Designing a minibinder for HypA

The target is hydrogenase maturation factor HypA from Actinomycetota.

Target sequence: MVMHELGLLTAVVEAILQAADTASASKVNEVSLKVGTLSGAVPEALYGAWPIATDRTICEDAQLRLNVIPATVYCSKCRQNVTIDEFFALLCPVCATPTGQLATGREFEIEWVEWDCPDTVGAPAAGTDTGSMLATTNTSKLD

Starting binder sequence: QPILIDEEIIKDKNGKPVAIAELFRLDNGGYMVELISAKGNRLRSKLPPSDDEERAERVFRRLVEEAERKLQ

Folding the sequences together gives this model.
Amino acid sequence: MVMHELGLLTAVVEAILQAADTASASKVNEVSLKVGTLSGAVPEALYGAWPIATDRTICEDAQLRLNVIPATVYCSKCRQNVTIDEFFALLCPVCATPTGQLATGREFEIEWVEWDCPDTVGAPAAGTDTGSMLATTNTSKLD
Amino acid sequence: QPILIDEEIIKDKNGKPVAIAELFRLDNGGYMVELISAKGNRLRSKLPPSDDEERAERVFRRLVEEAERKLQ
């Protein structure tokens, strides 16, 4: 059942729509997500829900890429992040020192979004020049 | 591995940094402009296939100017 992943991806698409205004993008080619192994999102289910989440949006037919991030903790004795299994290792797998807080593994976020840039260098402005006399409206999408 | 060609810090009307634009040469020979907002959102504009760096720089500057206008 992919209802959880569909909800997550619907939120991803809505965030992309809000960001696309900055680039005047009308079609998205590819989306990359960071997905931690402890995020609760299942990669196979994400791939399955993606066509549904993107249907009739600017992300329709966009390629989904998943950058799966392993769970790690910082080990003070080894002075490095060490990979742990998905059950939260209590001890460093290298030196058996008690582990600290999780450093990675809970991510679920947009890594990047890609579209094609139109080749309009040097072309006269036409048809879509600023879109309107209201081009000086606020920039609230900055945050 | 992409190679950083150019970079521009985008500031609002008060001089506050609000985004960074970066031009990359890709391993396949093309170019890409990445706009990174203060919140970490990364928007990638893949340029039409070309090995012409001067053209890529002109597109980069156009995209920077557009972002400056929209992010004020």
């Amino acid at each position: 059942m992919v209802m959880h992943e569909l909800g997550l991806l619907t939120a991803v698409v809505e965030a992309i729509l809000q960001a696309a205004d900055t680039a005047s993008a009308s079609k998205v080619n590819e989306v990359s997500l960071k997905v931690g192994t402890l995020s609760g999102a299942v990669p196979e289910a994400l791939y399955g829900a993606w066509p549904i989440a993107t249907d009739r949006t600017i992300c329709e037919d966009a390629q989904l890429r998943l950058n799966v991030i392993p769970a790690t903790v910082y080990c003070s004795k080894c002075r490095q992040n060490v990979t742990i299994d998905e059950f939260f290792a209590l001890l460093c797998p290298v030196c058996a020192t008690p582990t600290g807080q999780l450093a990675t593994g809970r991510e679920f976020e947009i890594e990047w979004v890609e579209w094609d840039c139109p080749d309009t260098v040097g072309a006269p402005a036409a048809g879509t020049d600023t879109g309107s006399m209201l081009a000086t409206t606020n920039t609230s999408k900055l945050d | 591995q992409p190679i950083l060609i150019d970079e521009e810090i985008i500031k609002d009307k008060n001089g506050k940094p609000v985004a960074i634009a970066e031009l990359f040469r890709l391993d396949n020979g093309g170019y890409m402009v990445e706009l990174i907002s203060a919140k970490g959102n990364r928007l990638r504009s893949k340029l039409p296939p070309s090995d012409d760096e001067e053209r890529a720089e002109r597109v980069f500057r156009r995209l920077v100017e557009e972002a400056e206008r929209k992010l004020q």

All structures here are computer models, and the binding effects estimated from them have not been tested by experiment.

1. Q: What do Glu34Ser and Lys46Asp, in the binder's third and fourth strands, do to the starting design, our first parent? A: The variant is predicted to bind worse. Glu34 has no steady target contact, while Lys46 lies against target Glu114 and forms backbone hydrogen bonds with target Trp115 and Cys117. Aspartate might repel Glu114, but the variant cannot be placed reliably enough to check.

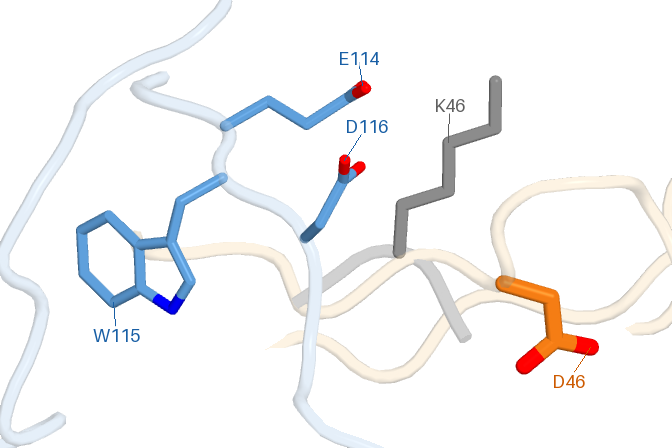
Lys46Asp, overlaid on the parent's pose near target Glu114, Trp115 and Asp116, with the old side chain gray, the new one orange and target residues blue. Only one of the repeated predictions is pictured each time, with dashes for its possible hydrogen bonds; the text goes by what most predictions agree on, which may be fewer bonds.

2. Q: How does Lys46Arg fare? A: It ranks lower than the parent. Arginine keeps the positive charge beside target Glu114, yet the model finds no dependable binding position, so contacts cannot explain the result.

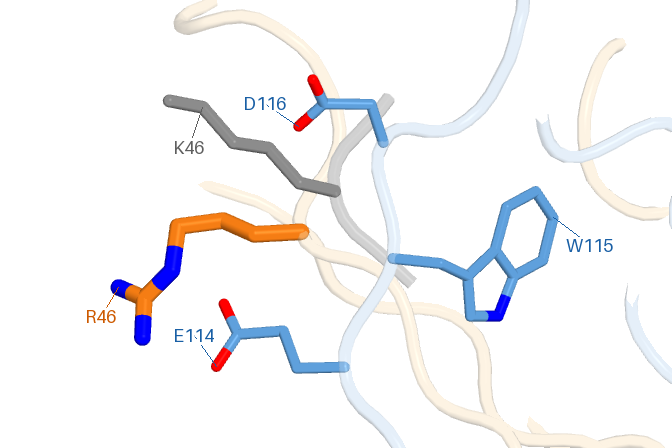
Lys46Arg beside target Glu114, Trp115 and Asp116.

3. Q: What follows from the strand mutations Glu34Met and Arg42Leu? A: Together they are predicted to impair binding. In the parent, Arg42 rests on target Trp112 and pairs its backbone with target Val113. Leucine may suit the tryptophan ring less well than a long, positive side chain, though the new pose is uncertain and Met34 could also contribute.

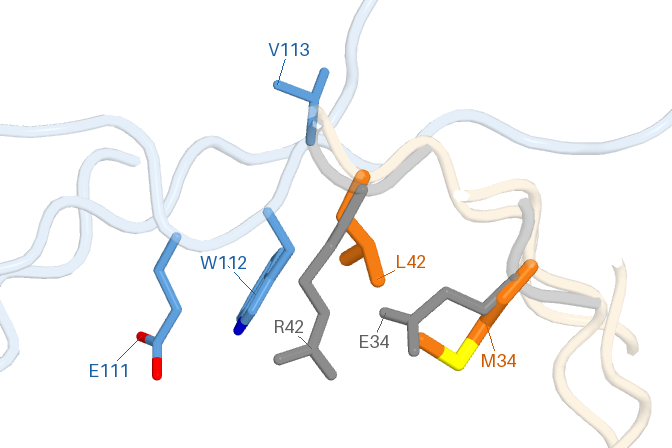
Arg42Leu and Glu34Met, overlaid on the parent's pose with target Glu111, Trp112 and Val113.

4. Q: What about Arg44His in the fourth strand, with Arg69Gln in the helix? A: This variant ranks far lower, with no reliable pose. Arg69 makes no lasting target contact, but Arg44 spans target Trp112 and Glu114 while its backbone bonds to target Val113 and Trp115. Shorter, mostly neutral histidine may cover that aromatic and acidic pair poorly.

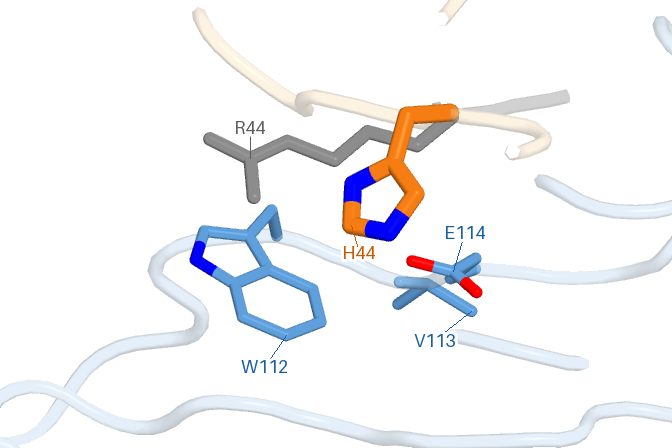
Arg44His, overlaid on the parent's pose near target Trp112, Val113 and Glu114.

5. Q: How do Lys39Glu in a loop and Arg55Tyr in the helix affect the design? A: Binding is predicted to be worse. Lys39 has no steady partner on the target, whereas Arg55 forms a salt bridge with target Asp119 that tyrosine cannot make. Without a trustworthy pose, neither mutation can be singled out.

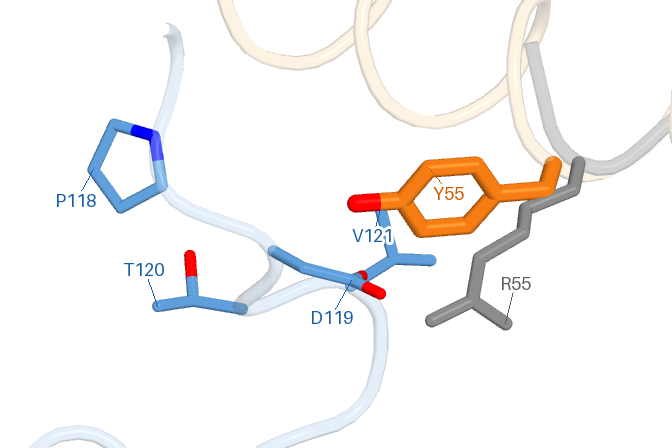
Arg55Tyr, overlaid on the parent's pose near target Pro118, Asp119, Thr120 and Val121.

6. Q: What happens with Ser45Ile in the fourth strand and Val59Trp in the helix? A: The pair ranks lower, and its placement is uncertain. Ser45 hydrogen-bonds to target Trp115, and Val59 sits against target Val121. Isoleucine lacks serine's hydroxyl, and both replacements add bulk that may crowd this region.

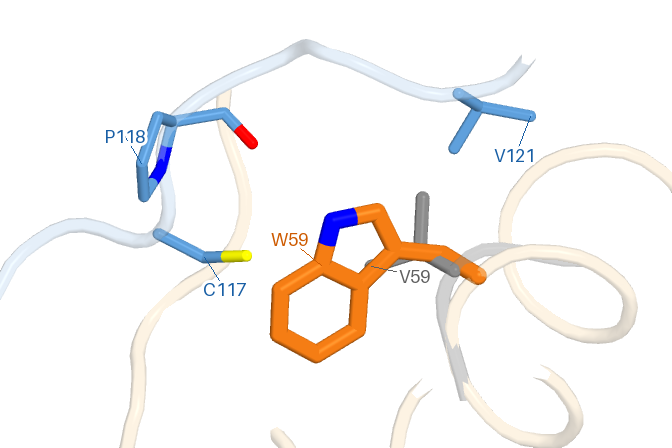
Val59Trp, overlaid on the parent's pose near target Cys117, Pro118 and Val121.

7. Q: What do Leu43Trp and Lys46Arg, both in the fourth strand, do together? A: The variant is predicted to bind far better and becomes the parent. Trp43 keeps leucine's contacts with target Ala19 and Trp115 and also reaches target Val113. In the shifted pose, Arg46 retains its backbone bonds and forms a salt bridge with target Glu114, while Arg42 gains a backbone bond to target Glu111. Since Lys46Arg alone ranks lower, tryptophan appears decisive, probably by better filling the hydrophobic space between the target's helix and strand.

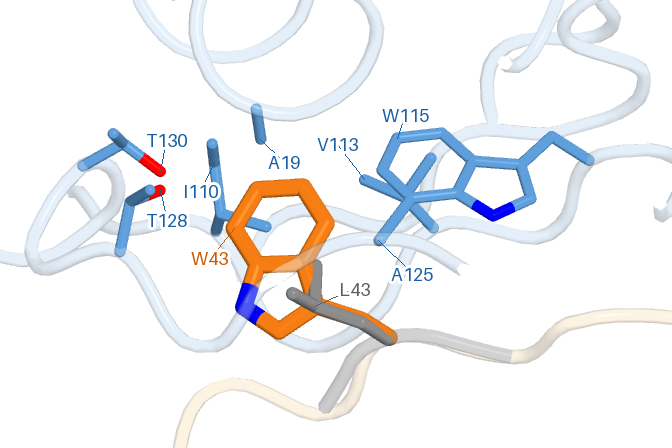
Leu43Trp near target Ala19, Ile110, Val113 and Trp115, with the old binder laid onto the new pose.

8. Q: How do Glu7Arg and Leu35Phe, in the first and third strands, compare? A: They rank about level with the parent, which is kept. Neither position holds a steady target contact before or after. The pose moves and Arg46 settles against target Glu114, with no clear predicted benefit.

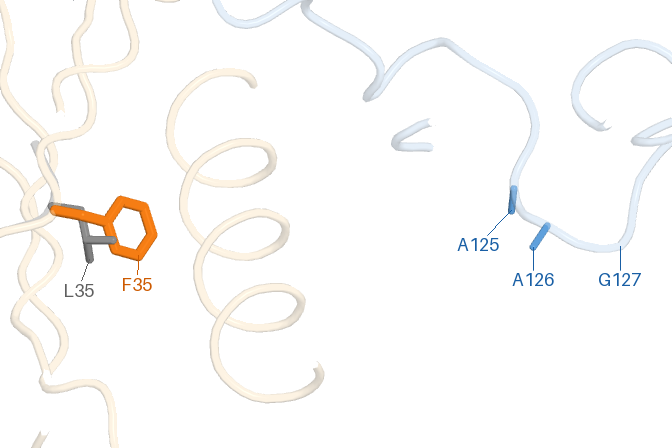
Leu35Phe with target Ala125, Ala126 and Gly127.

9. Q: What is the effect of Arg42Gln? A: It is predicted to impair binding. Although the pose shifts, glutamine keeps the backbone bonds to target Glu111 and Val113 and still lies on target Trp112. The contacts therefore offer no explanation, though arginine's charge may be useful beside an aromatic ring on an acidic strand.

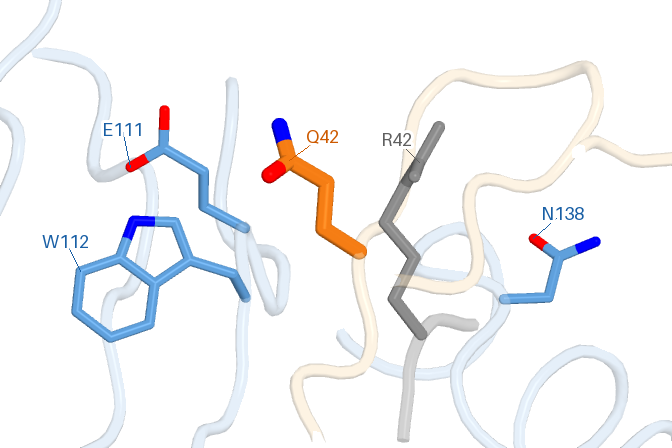
Arg42Gln with target Glu111, Trp112 and Asn138.

10. Q: What does Val59Thr do in the helix? A: It is predicted to improve binding and is carried forward. Valine leans on target Val121, whereas the similarly sized but polar threonine only grazes target Cys117 and Thr120. The gain may be indirect, as the pose adjusts and Ser45 comes to rest on target Cys117.

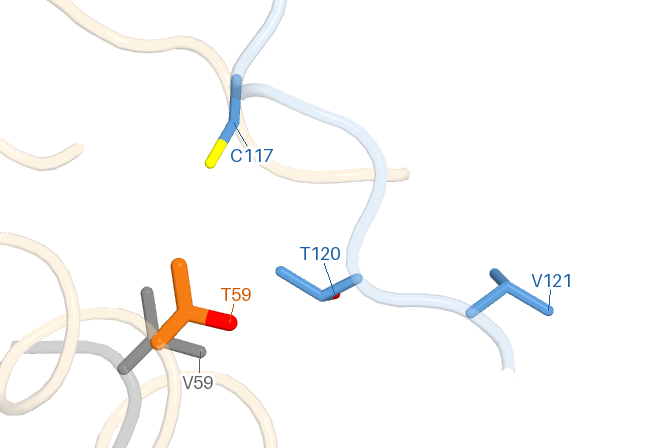
Val59Thr near target Cys117, Thr120 and Val121.

11. Q: How does the helix pair Arg55Gln and Glu66Asn fare? A: It ranks higher, giving a new parent. Arg55 has already lost its starting salt bridge, and Gln55 has no steady contact either. Unlike Glu66, the smaller, neutral Asn66 brushes target Thr22 and Ala23 in a shifted pose. So light a touch does little to explain the gain or assign it to one mutation.

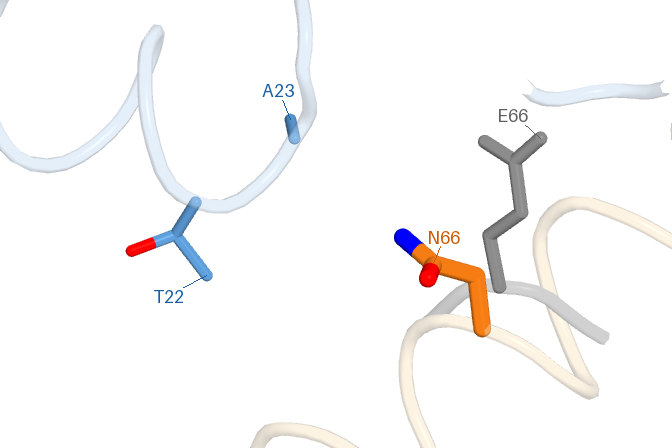
Glu66Asn beside target Thr22 and Ala23.

12. Q: What comes of Arg44Leu with the helix mutation Ala67Phe? A: The variant is predicted to bind far worse. Leu44 preserves arginine's contacts, though not its charge, and Phe67 makes new ones with target Thr22, Thr130 and Met133. However, Arg46 stops packing against target Glu114, Arg62 leaves target Val121, and Lys70 loses its hydrogen bond to the backbone of target Thr22. The bulky ring may be pushing the binder out of position.

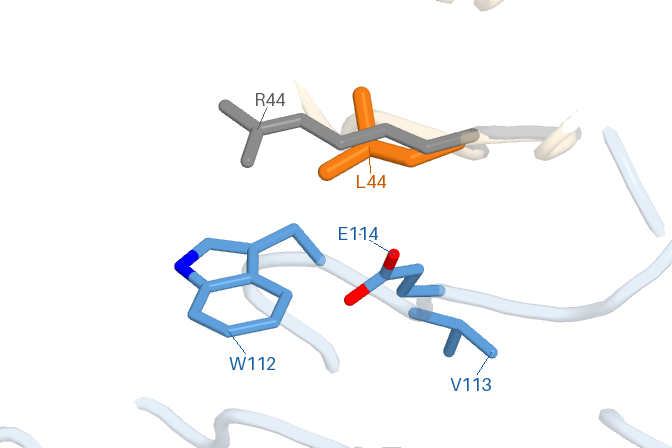
Arg44Leu near target Trp112, Val113 and Glu114, with the old binder laid onto the new pose.

13. Q: What does Pro49Met do in the loop after the fourth strand? A: It ranks far lower. Neither residue contacts the target steadily, yet the binder adopts a different pose. Local contacts do not account for this.

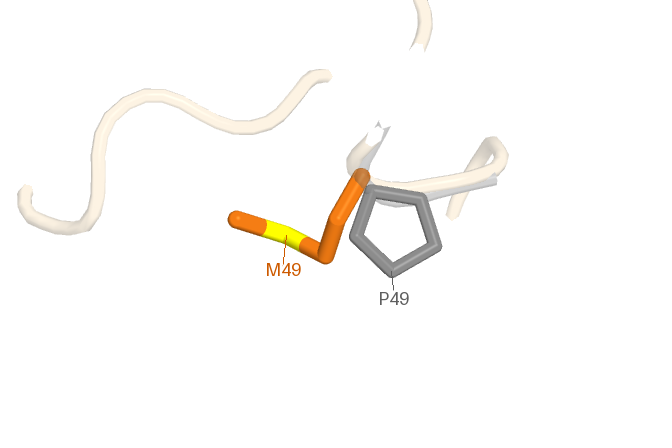
Pro49Met, with the old binder laid onto the new pose and no target residue close enough to draw.

14. Q: What about Asn41Tyr in the fourth strand and Lys70Tyr in the helix? A: They are predicted to impair binding severely. Asn41 lightly touches target Ile110 and Glu111, and Lys70 both contacts target Thr22 and bonds to its backbone. Neither tyrosine keeps a steady contact. Arg42 also loses its bond to target Glu111, and Arg46 its packing against target Glu114, suggesting that one or both rings unsettle the strand pairing.

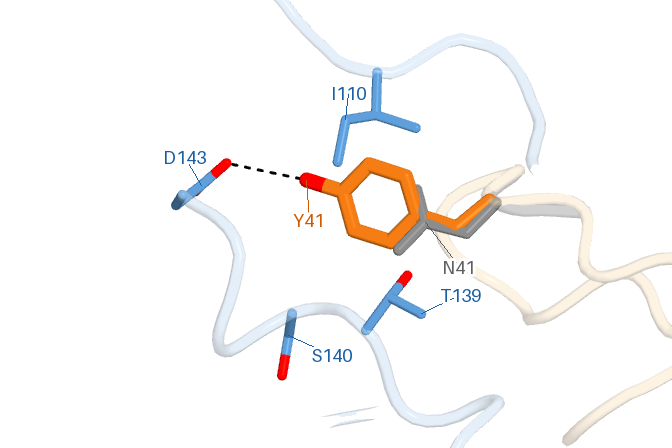
Asn41Tyr with target Ile110, Thr139, Ser140 and Asp143, the old binder laid onto the new pose.

15. Q: How does Arg44Phe fare alongside the helix mutation Leu63Val? A: The variant ranks far lower and cannot be placed with confidence. Phenylalanine removes the positive charge beside target Glu114, while valine shortens a side chain that rests on target Pro118 and Val121. Either change could be responsible.

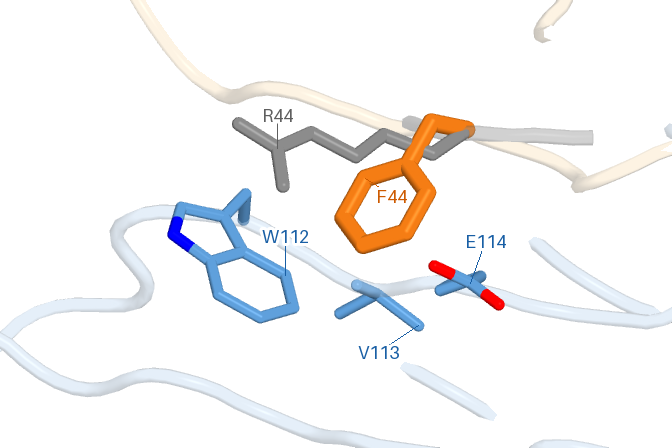
Arg44Phe, overlaid on the parent's pose near target Trp112, Val113 and Glu114.

16. Q: What do the loop mutations Pro49Lys and Asp52Ser do? A: Predicted binding is essentially unchanged, so the parent stays. Neither site has a steady target contact in either design, though the pose shifts and Arg62 slips off target Val121. Proline is apparently not indispensable at position 49, at least alongside Ser52.

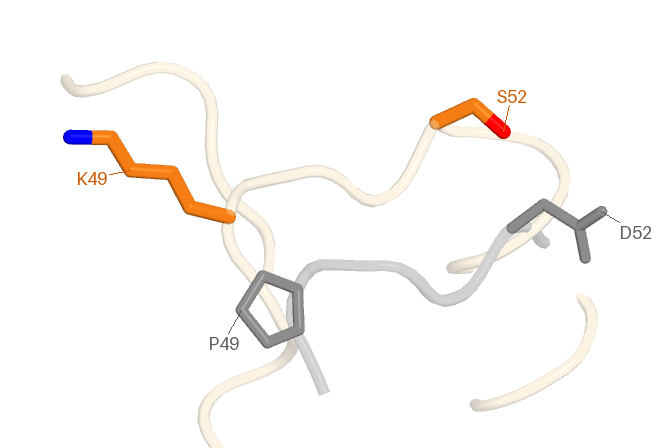
Pro49Lys and Asp52Ser, with no target residue close enough to draw.

17. Q: What follows from Asn41Gln with the loop mutation Asp51Ala? A: This variant is predicted to bind better and replaces the parent. Where asparagine only skims target Ile110 and Glu111, the longer glutamine packs against Ile110. Position 51 has no steady contact either way, but losing its negative charge might help near an acidic target surface, so the credit cannot be divided.

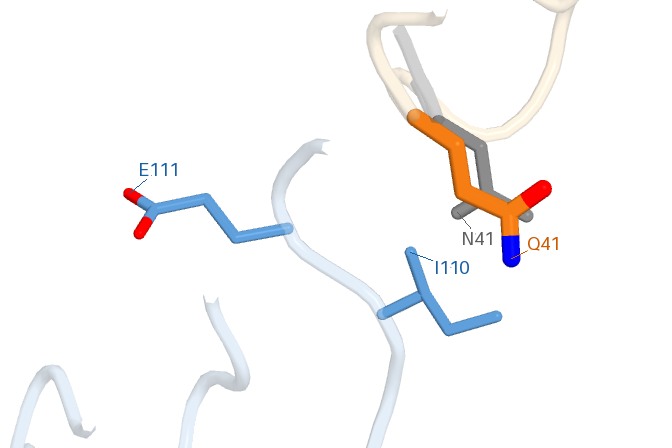
Asn41Gln beside target Ile110 and Glu111.

18. Q: How do the helix neighbors Arg62Tyr and Leu63Ser compare? A: They rank lower. Tyr62 trades arginine's faint contact with target Thr120 for packing on target Val121, while Ser63 loses leucine's light contact with target Cys117 and Pro118. The pose shifts, perhaps because serine supports the helix less well.

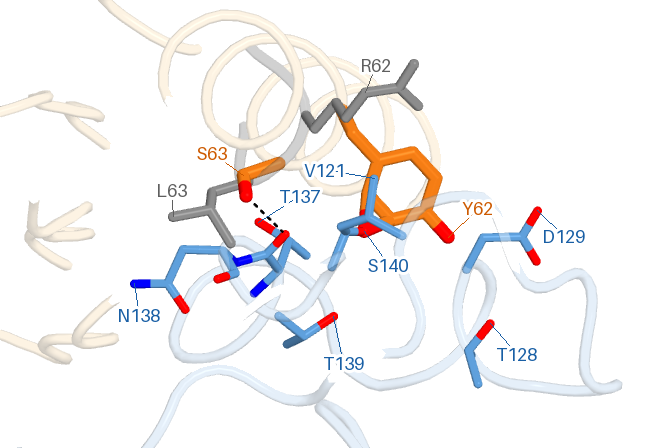
Arg62Tyr and Leu63Ser with target Val121, Thr128, Asp129 and Thr137 through Ser140.

19. Q: What happens with Arg44Lys and Arg46His? A: The pair is predicted to bind worse. Both positions keep their packing and backbone bonds, and the salt bridge to target Glu114 passes from position 46 to Lys44. As the pose shifts, Leu47 leaves target Cys117 and Lys70 loses its bond to target Thr22. Relocating the salt bridge seemingly does not make up for the other changes.

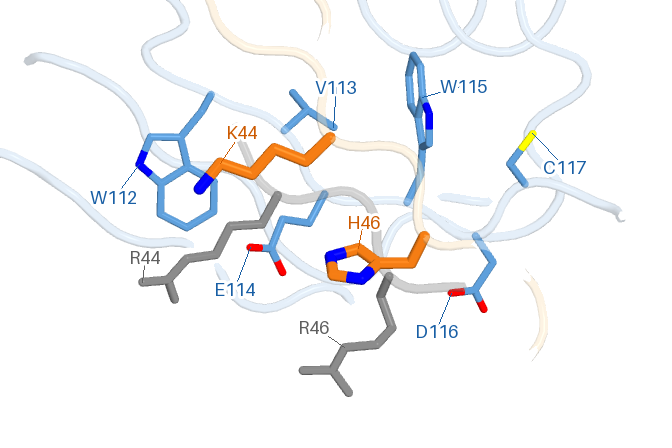
Arg44Lys and Arg46His along target Trp112 through Cys117.

Variant 17 is the best design overall and ranks far higher than the start, with a confidently predicted interface. It carries Asn41Gln, Leu43Trp, Lys46Arg, Asp51Ala, Arg55Gln, Val59Thr and Glu66Asn.

Final binder sequence: QPILIDEEIIKDKNGKPVAIAELFRLDNGGYMVELISAKGQRWRSRLPPSADEEQAERTFRRLVENAERKLQ

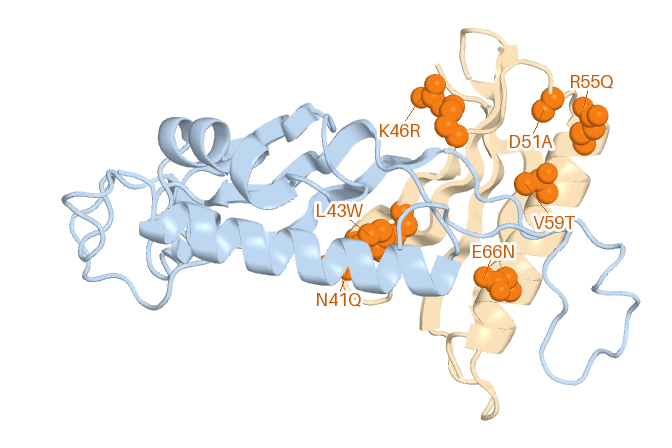
The final complex, with the target pale blue, the binder pale orange and side chains that differ from the start shown as orange spheres.

For this target, the predictions favor a binder strand whose backbone, at positions 42, 44 and 46, pairs with target Glu111, Val113, Trp115 and Cys117. They favor arginine at these three positions, covering target Trp112 and Glu114, although Arg46 succeeds only alongside Trp43. That large aromatic side chain fills the hydrophobic patch of target Ile16, Ala19, Val113 and Trp115. Around this core, the best model has Gln41 on target Ile110, a small Ser45 bonding to target Trp115, Leu47 against target Cys117 and Lys70 holding target Thr22. Modest polar side chains appear to suit helix positions 59 and 66.

The predictions argue against Gln42 and Met49, each tested alone. On the weaker evidence of paired mutations, they also disfavor replacing Arg44, putting an acid at 46, shrinking Leu63, or adding bulky rings at 41, 59, 67 or 70.